Editing a nanobody against UPF0235 protein ENJ37_09840

The target is the bacterial UPF0235 protein ENJ37_09840: MAAVLRDADGGVVVTVRVRPRSSRDSVDGASDGALRVRIAAAPVDGGANRRLVDFIASVLGVRRSQVELAGGPRSRTKRLYVRGLTAGEAARRLGLERGGGSREGGGS

The starting nanobody, numbered sequentially along its chain, is: QVQLQESGGGLVQAGGSLRLSCAASGTFGNIVEMGWYRQAPGKERELVASITLIGSTNYADSVKGRFTISRDNAKNTVYLQMNSLKPEDTAVYYCAVRVPPRGVGEPFLGYWGQGTQVTVSS

Co-folded model of the target and the binder:
């Protein structure tokens, strides 16, 4: 958890390992200090990075404007800064940490 | 708002198998946890199995080794493969999902399916 996510001023840095060449964007899991994702884009232009930013914003349930590439633009291992979340909150939203309050809603 | 569509329930003889599916649709960014609960007549609803976005699973002791949960994150669909079914597995099975809130510190949102009957005859 801590290696995947690191608190930063005003937000959290997410370390992501990207596998391009997928027909769909998806999360594969988390290992070796990174969230593993597949991105449906060619690895050779900025389109993959833009798509990654959009995908991570969707996964975390935040606006695209809260997410930006902070490091590794040409690397399979990238760092994304996400404004407005702590590492703990991001971990709960990714399923890396149990909790986030009790379950609410429809099943009661 | 999330809608859940369950399928795969029915009547089966003891020792048989069923595969439940539940597809989520609607307005949401992601589903952090998907799972199956069941409720037999006169009993409280209990967790059967759950699986997180990153693939971590949790099973009730009573189904461990017989049931397998999996999910397809691209399709927002969760599956429950139920093997070696026993009469005590008879229940209504409910799909359940958890979705992160937009606001930091707010409770996660839970949604339930309508339920699908599984009946295991001896």

Every structure and every effect on binding described here is predicted by computation rather than measured.

What does asparagine in place of Ile54 do to the starting binder, our first reference? It is predicted to impair binding severely. In CDR2, the isoleucine rests against target Gly29, Gly95 and Leu96, whereas the variant cannot be placed reliably on the target. The two side chains are similar in size, so this patch probably needs a nonpolar partner.

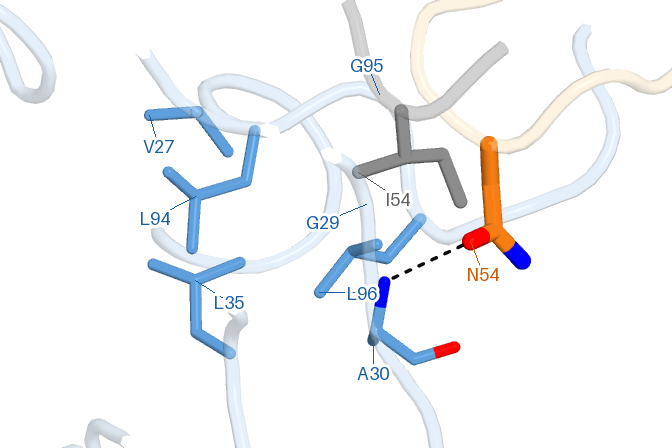
Asparagine (orange) in place of Ile54 (gray), with target residues including Gly29, Gly95 and Leu96 in blue. In every panel, a dashed line is a polar contact in that particular model; the text follows the consensus of the predictions, so the two can differ.

How does asparagine in place of Pro101 fare in the binder's CDR3? Computed binding goes down sharply. The proline's backbone accepts a hydrogen bond from target Arg93, and the variant has no trustworthy pose. Asparagine has the same backbone carbonyl, so the missing ingredient may be proline's rigidity.

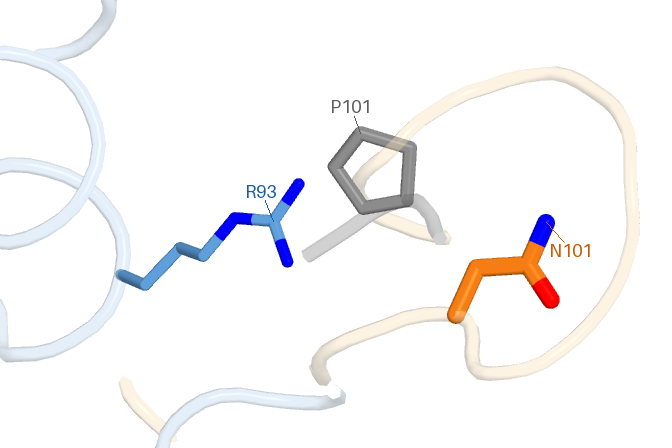
Asparagine in place of Pro101, beside target Arg93.

What about lysine in place of Gly110, further along CDR3? The edit is computed to be favorable, and this design becomes the reference. The glycine only grazes target Glu104, while the lysine forms backbone-to-backbone hydrogen bonds with target Arg103 and Gly105. Binder Arg98 also gains a hydrogen bond to target Ser102, and binder Pro107 settles against target Ser102 and Arg103. Lysine may help less through its charge than by steadying an extended backbone.

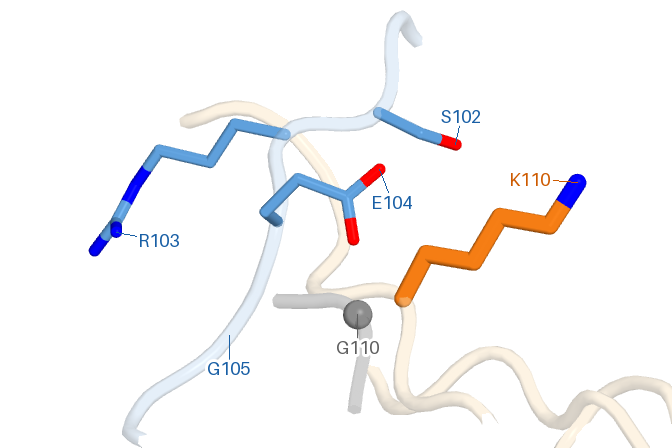
Lysine in place of Gly110, with target Ser102 through Gly105.

What follows from glycine in place of Arg98 together with asparagine in place of Tyr111? The pair is predicted to be very harmful. Binder Arg98 bonds to target Ser102 and Tyr111 lies against target Gly105 and Gly106, but neither replacement holds a lasting contact. Either loss could loosen the grip on the target's C-terminal stretch.

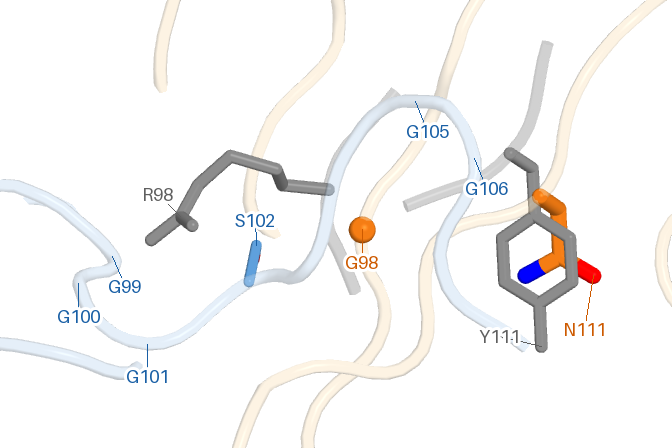
Glycine in place of Arg98 and asparagine in place of Tyr111, near target Ser102, Gly105 and Gly106.

How does the binder respond to aspartate in place of Phe108? Its computed binding drops steeply. The phenylalanine presses on target Arg92 and Arg93 and pairs its backbone with target Gly101 and Arg103; aspartate merely brushes target Ser102. An acid might seem suited to arginines, but their long side chains also offer packing surface, which a ring apparently uses better.

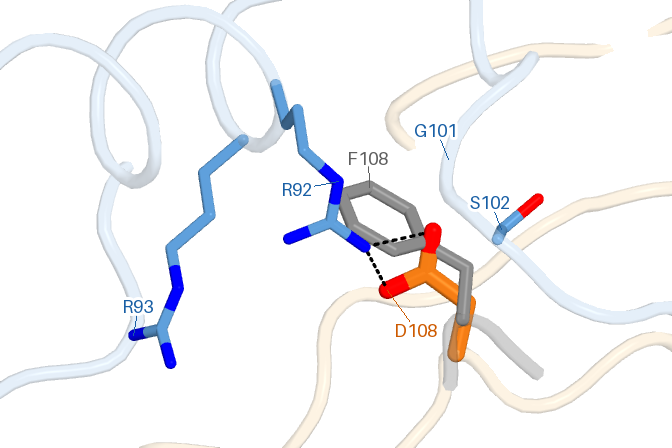
Aspartate in place of Phe108, with target Arg92, Arg93, Gly101 and Ser102.

What happens with threonine in place of Pro100 and isoleucine in place of Leu109? Together they are predicted to improve binding, and both join Lys110 in the reference. Threonine keeps proline's contact with target Arg93, while isoleucine keeps target Arg103 but lets go of Gly105. Elsewhere, binder Thr52 and Gly103 gain hydrogen bonds to the backbones of target Gly95 and Gly61, respectively, and binder Val104 meets target Leu85, although binder Pro101 loses its bond to Arg93. The loop seems to settle differently, and neither edit can be credited alone.

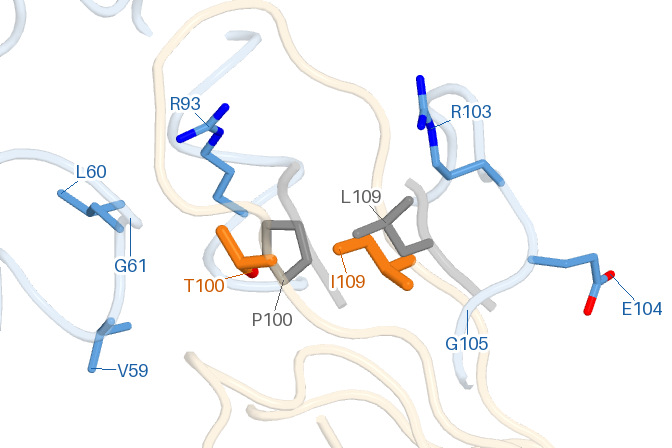
Threonine in place of Pro100 and isoleucine in place of Leu109, near target Arg93, Arg103 and Gly105.

Where do tyrosine in place of Pro101 and histidine in place of Arg102 lead? This round is computed to be strongly unfavorable. The binder's proline only skims target Gly61 and Arg93, and tyrosine finds no stable contact; position 102 stays marginal against Gly61. Packing is lost farther off, including binder Val32 on target Leu94, which suggests that lightly contacting residues can matter through loop shape.

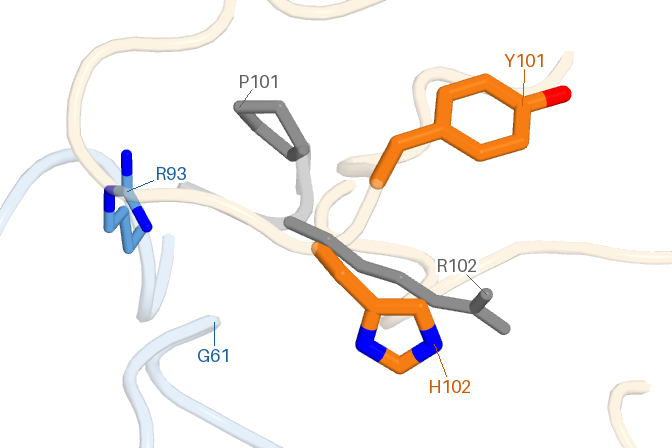
Tyrosine in place of Pro101 and histidine in place of Arg102, with target Gly61 and Arg93.

What is the effect of alanine in place of Gly103? Computed binding falls a long way. The binder's glycine uses its backbone to hydrogen-bond with target Gly61 and Arg93, and with alanine no dependable complex emerges. The loop may need a backbone conformation that glycine adopts most easily.

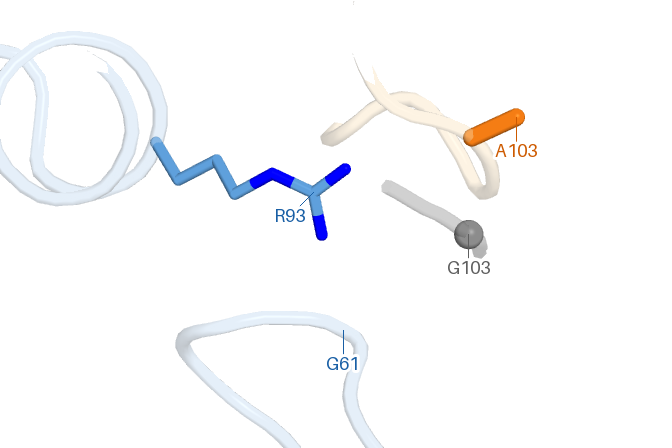
Alanine in place of Gly103, beside target Gly61 and Arg93.

How do glycine in place of Ser56 and proline in place of Thr100 compare with the reference? They are predicted to impair binding greatly. Binder position 56 loses a faint contact with target Arg98, and the restored proline still lies against target Arg93. The pose moves, however: binder Glu106 gains a salt bridge to target Arg92, while binder Asn30, Val32 and Arg98 each give up an interaction. This hints that Thr100 matters, but the accompanying edit prevents a firm conclusion.

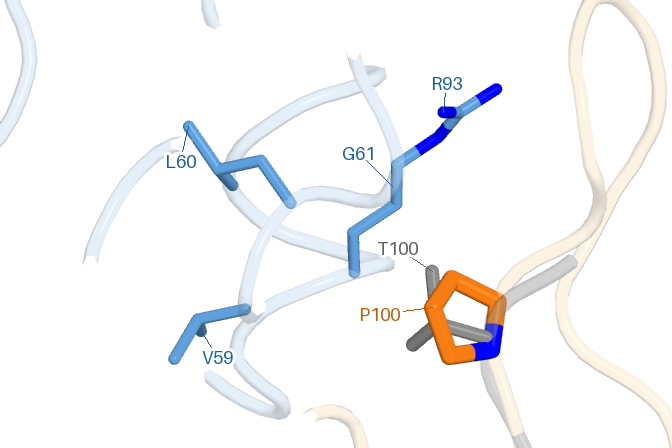
Proline in place of Thr100, with target Val59, Leu60, Gly61 and Arg93.

What comes of tyrosine in place of Ile54 with aspartate in place of Ser56? The combination is computed to be highly unfavorable. In the reference, binder Ile54 nestles against target Gly29, Ala30 and Leu96, and Ser56 hardly reaches target Arg98. The variant has no reliable placement. Tyrosine may be too bulky for that patch, though the aspartate could also contribute.

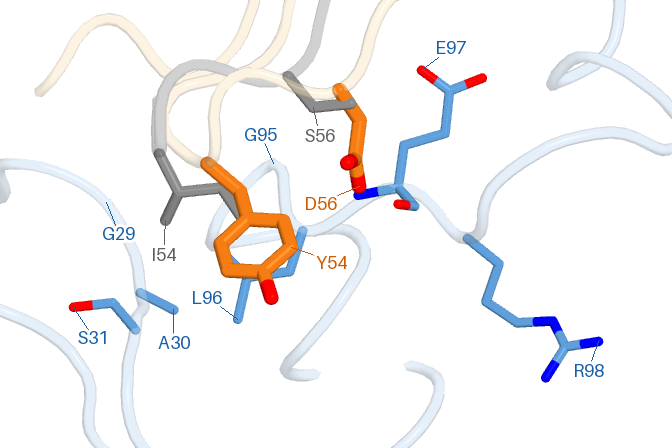
Tyrosine in place of Ile54 and aspartate in place of Ser56, near target Gly29, Ala30, Leu96 and Arg98.

And aspartate in place of Phe108, now with phenylalanine in place of Ile109? Computed binding goes far down. The binder's aspartate does form a salt bridge with target Arg92, and the new ring touches target Arg103 and Gly105. Yet position 108 loses its packing against target Arg93 and Gly100 and its backbone bond with target Gly101, and binder Arg98 loses its hydrogen bonds. A charge pair and a neighboring ring apparently cannot stand in for Phe108.

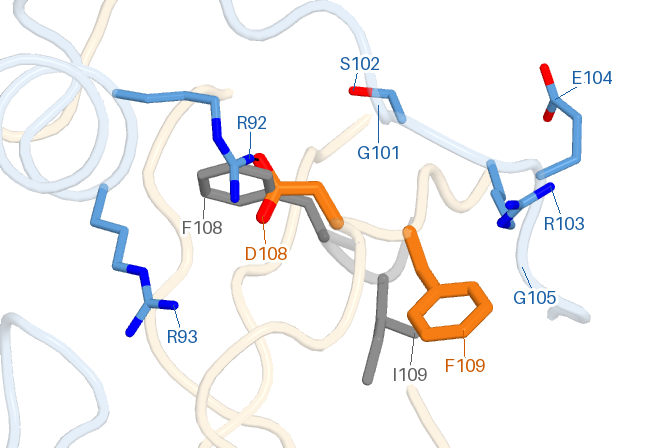
Aspartate in place of Phe108 and phenylalanine in place of Ile109, near target Arg92, Arg93 and Arg103.

What does valine in place of Asn30 do in the binder's CDR1? It is predicted to be very harmful. Both side chains sit against target Val59, but only asparagine hydrogen-bonds to the backbone of target Val59 and Arg93. Since the packing survives, those polar bonds are the likely difference.

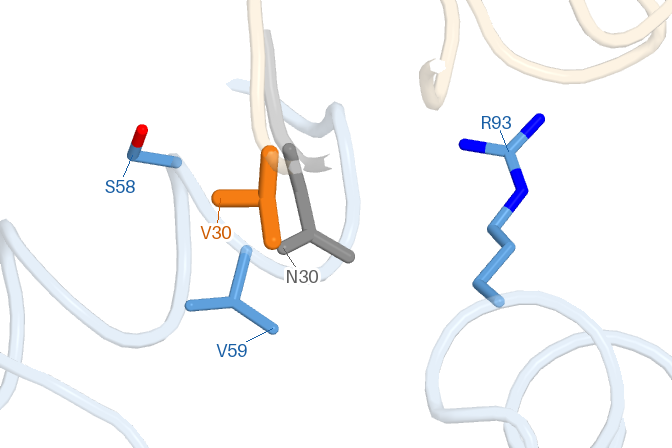
Valine in place of Asn30, with target Ser58, Val59 and Arg93.

How does arginine in place of Gly103 turn out? The edit is computed to be unfavorable. The binder keeps its backbone bond to target Arg93 but loses the one with target Gly61. That fits a preference for glycine's backbone freedom, although the contacts do not explain why arginine costs less than the smaller alanine.

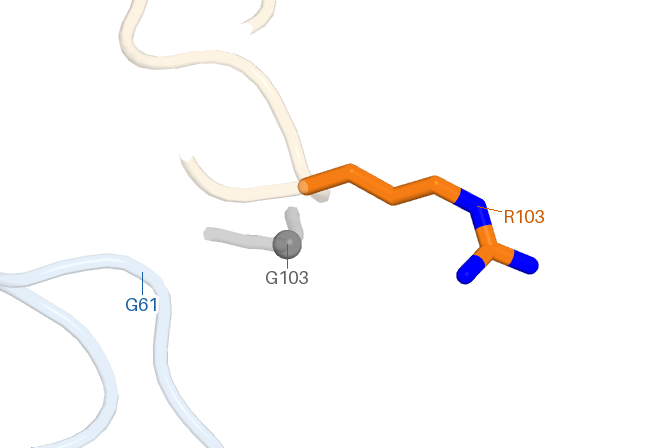
Arginine in place of Gly103, beside target Gly61.

What changes with valine in place of Thr52? Computed binding declines sharply. The binder's threonine lies against target Gly95 and hydrogen-bonds to its backbone, whereas valine only grazes target Gly95 and Arg98. Valine has nearly the same shape with a methyl for the hydroxyl, which points to the hydrogen bond as the important feature.

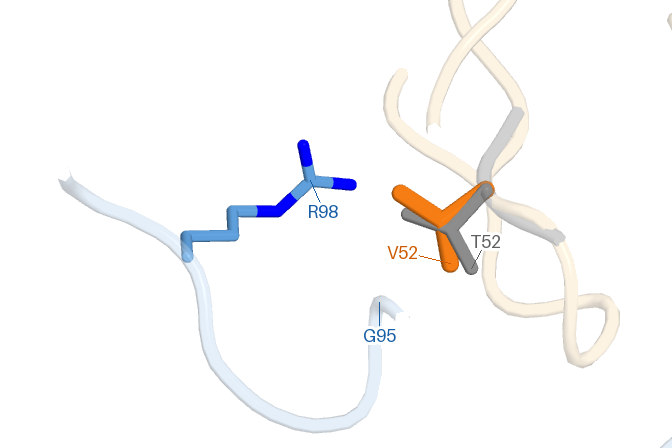
Valine in place of Thr52, with target Gly95 and Arg98.

What results from glutamine in place of Val104 plus histidine in place of Lys110? The pair is predicted to impair binding. Histidine preserves the backbone pairing with target Arg103 and Gly105. Glutamine trades packing on target Leu85 for a hydrogen bond to the backbone of target Gly84, and binder Gly103 loses its bonds to target Gly61 and Arg93. The disturbance centers on position 104, though this round does not isolate it.

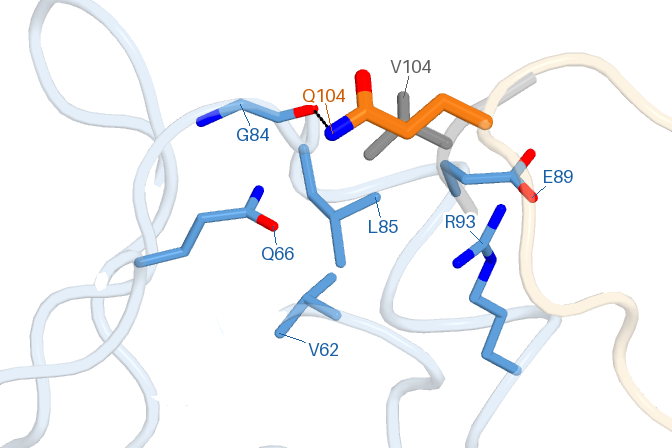
Glutamine in place of Val104, near target Gly84, Leu85 and Arg93.

How does the design do with glycine in place of Leu53? The edit is computed to be deeply unfavorable. The binder's leucine contacts target Val27 and Leu94, and without it no convincing pose is found. Glycine presumably leaves this hydrophobic surface uncovered and may also slacken CDR2.

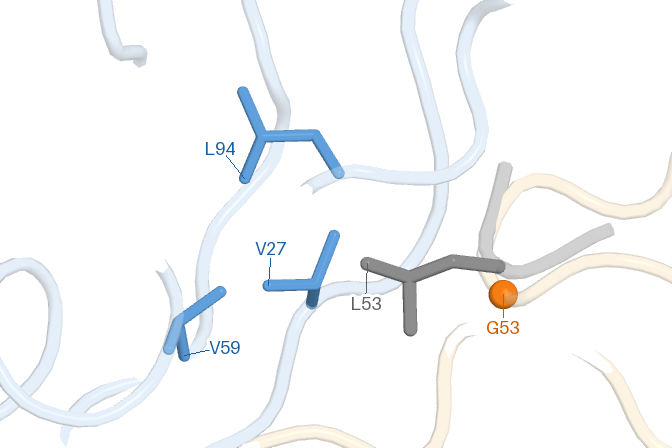
Glycine in place of Leu53, with target Val27, Val59 and Leu94.

What about glutamate in place of Thr100 alongside asparagine in place of Phe108? They are predicted to impair binding severely. Both original binder residues lean on target Arg93, and Phe108 also engages target Arg92 and Gly100 through Arg103. The variant's placement is too uncertain to read contacts from. Losing the ring is a plausible cause, given the aspartate rounds, but glutamate may share the blame.

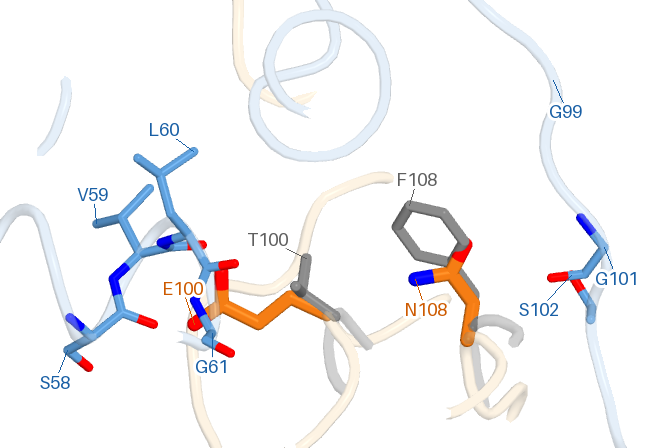
Glutamate in place of Thr100 and asparagine in place of Phe108, overlaid on the reference pose near target Val59, Gly101 and Ser102.

What does tyrosine in place of Val104 bring? Computed binding goes down heavily. The binder's valine fits against target Leu85, while tyrosine scarcely reaches target Arg93. The nanobody shifts, gaining a salt bridge from its Glu106 to target Arg92 but losing hydrogen bonds made by its Asn30 and Arg98. The site probably suits a compact nonpolar residue, consistent with the glutamine round.

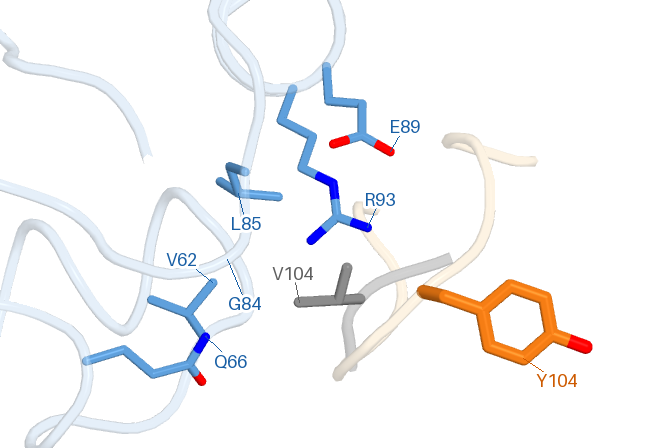
Tyrosine in place of Val104, near target Leu85, Glu89 and Arg93.

The best design overall carries threonine in place of Pro100, isoleucine in place of Leu109 and lysine in place of Gly110. It is predicted to bind better than the start, with a confidently modelled interface, and its sequence is: QVQLQESGGGLVQAGGSLRLSCAASGTFGNIVEMGWYRQAPGKERELVASITLIGSTNYADSVKGRFTISRDNAKNTVYLQMNSLKPEDTAVYYCAVRVTPRGVGEPFIKYWGQGTQVTVSS

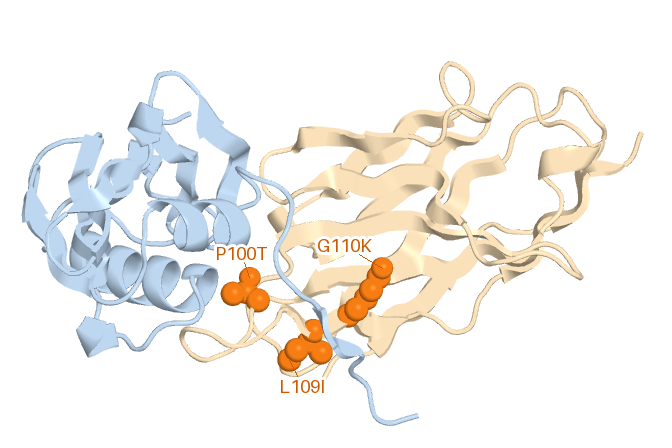
The final complex, with the target pale blue, the binder pale orange and the side chains that differ from the start as orange spheres.

Against this target, the predictions favor a binder that combines aliphatic packing with hydrogen bonds to the target's backbone. In CDR2, Leu53 covers target Val27 and Leu94, and Ile54 covers target Gly29, Ala30 and Leu96. Binder Asn30 and Thr52 supply small polar groups for the backbone bonds, which valine cannot provide.

In CDR3, they favor an aromatic Phe108 against target Arg92 and Arg93, glycine at 103, and a compact hydrophobic Val104 on target Leu85. Lysine is preferred to glycine at binder position 110, where the backbone pairs with the target's C-terminal stretch. Thr100 and Ile109 are supported as a pair, as is keeping binder Arg98 and Tyr111, and Pro101 appears worth retaining for loop shape.

The predictions argue against stripping the hydrophobic anchors or making them polar, adding a side chain at binder position 103, and putting a bulky ring at 104. They also argue against trading established contacts for a salt bridge to target Arg92, since every variant that gains one is computed to bind much worse.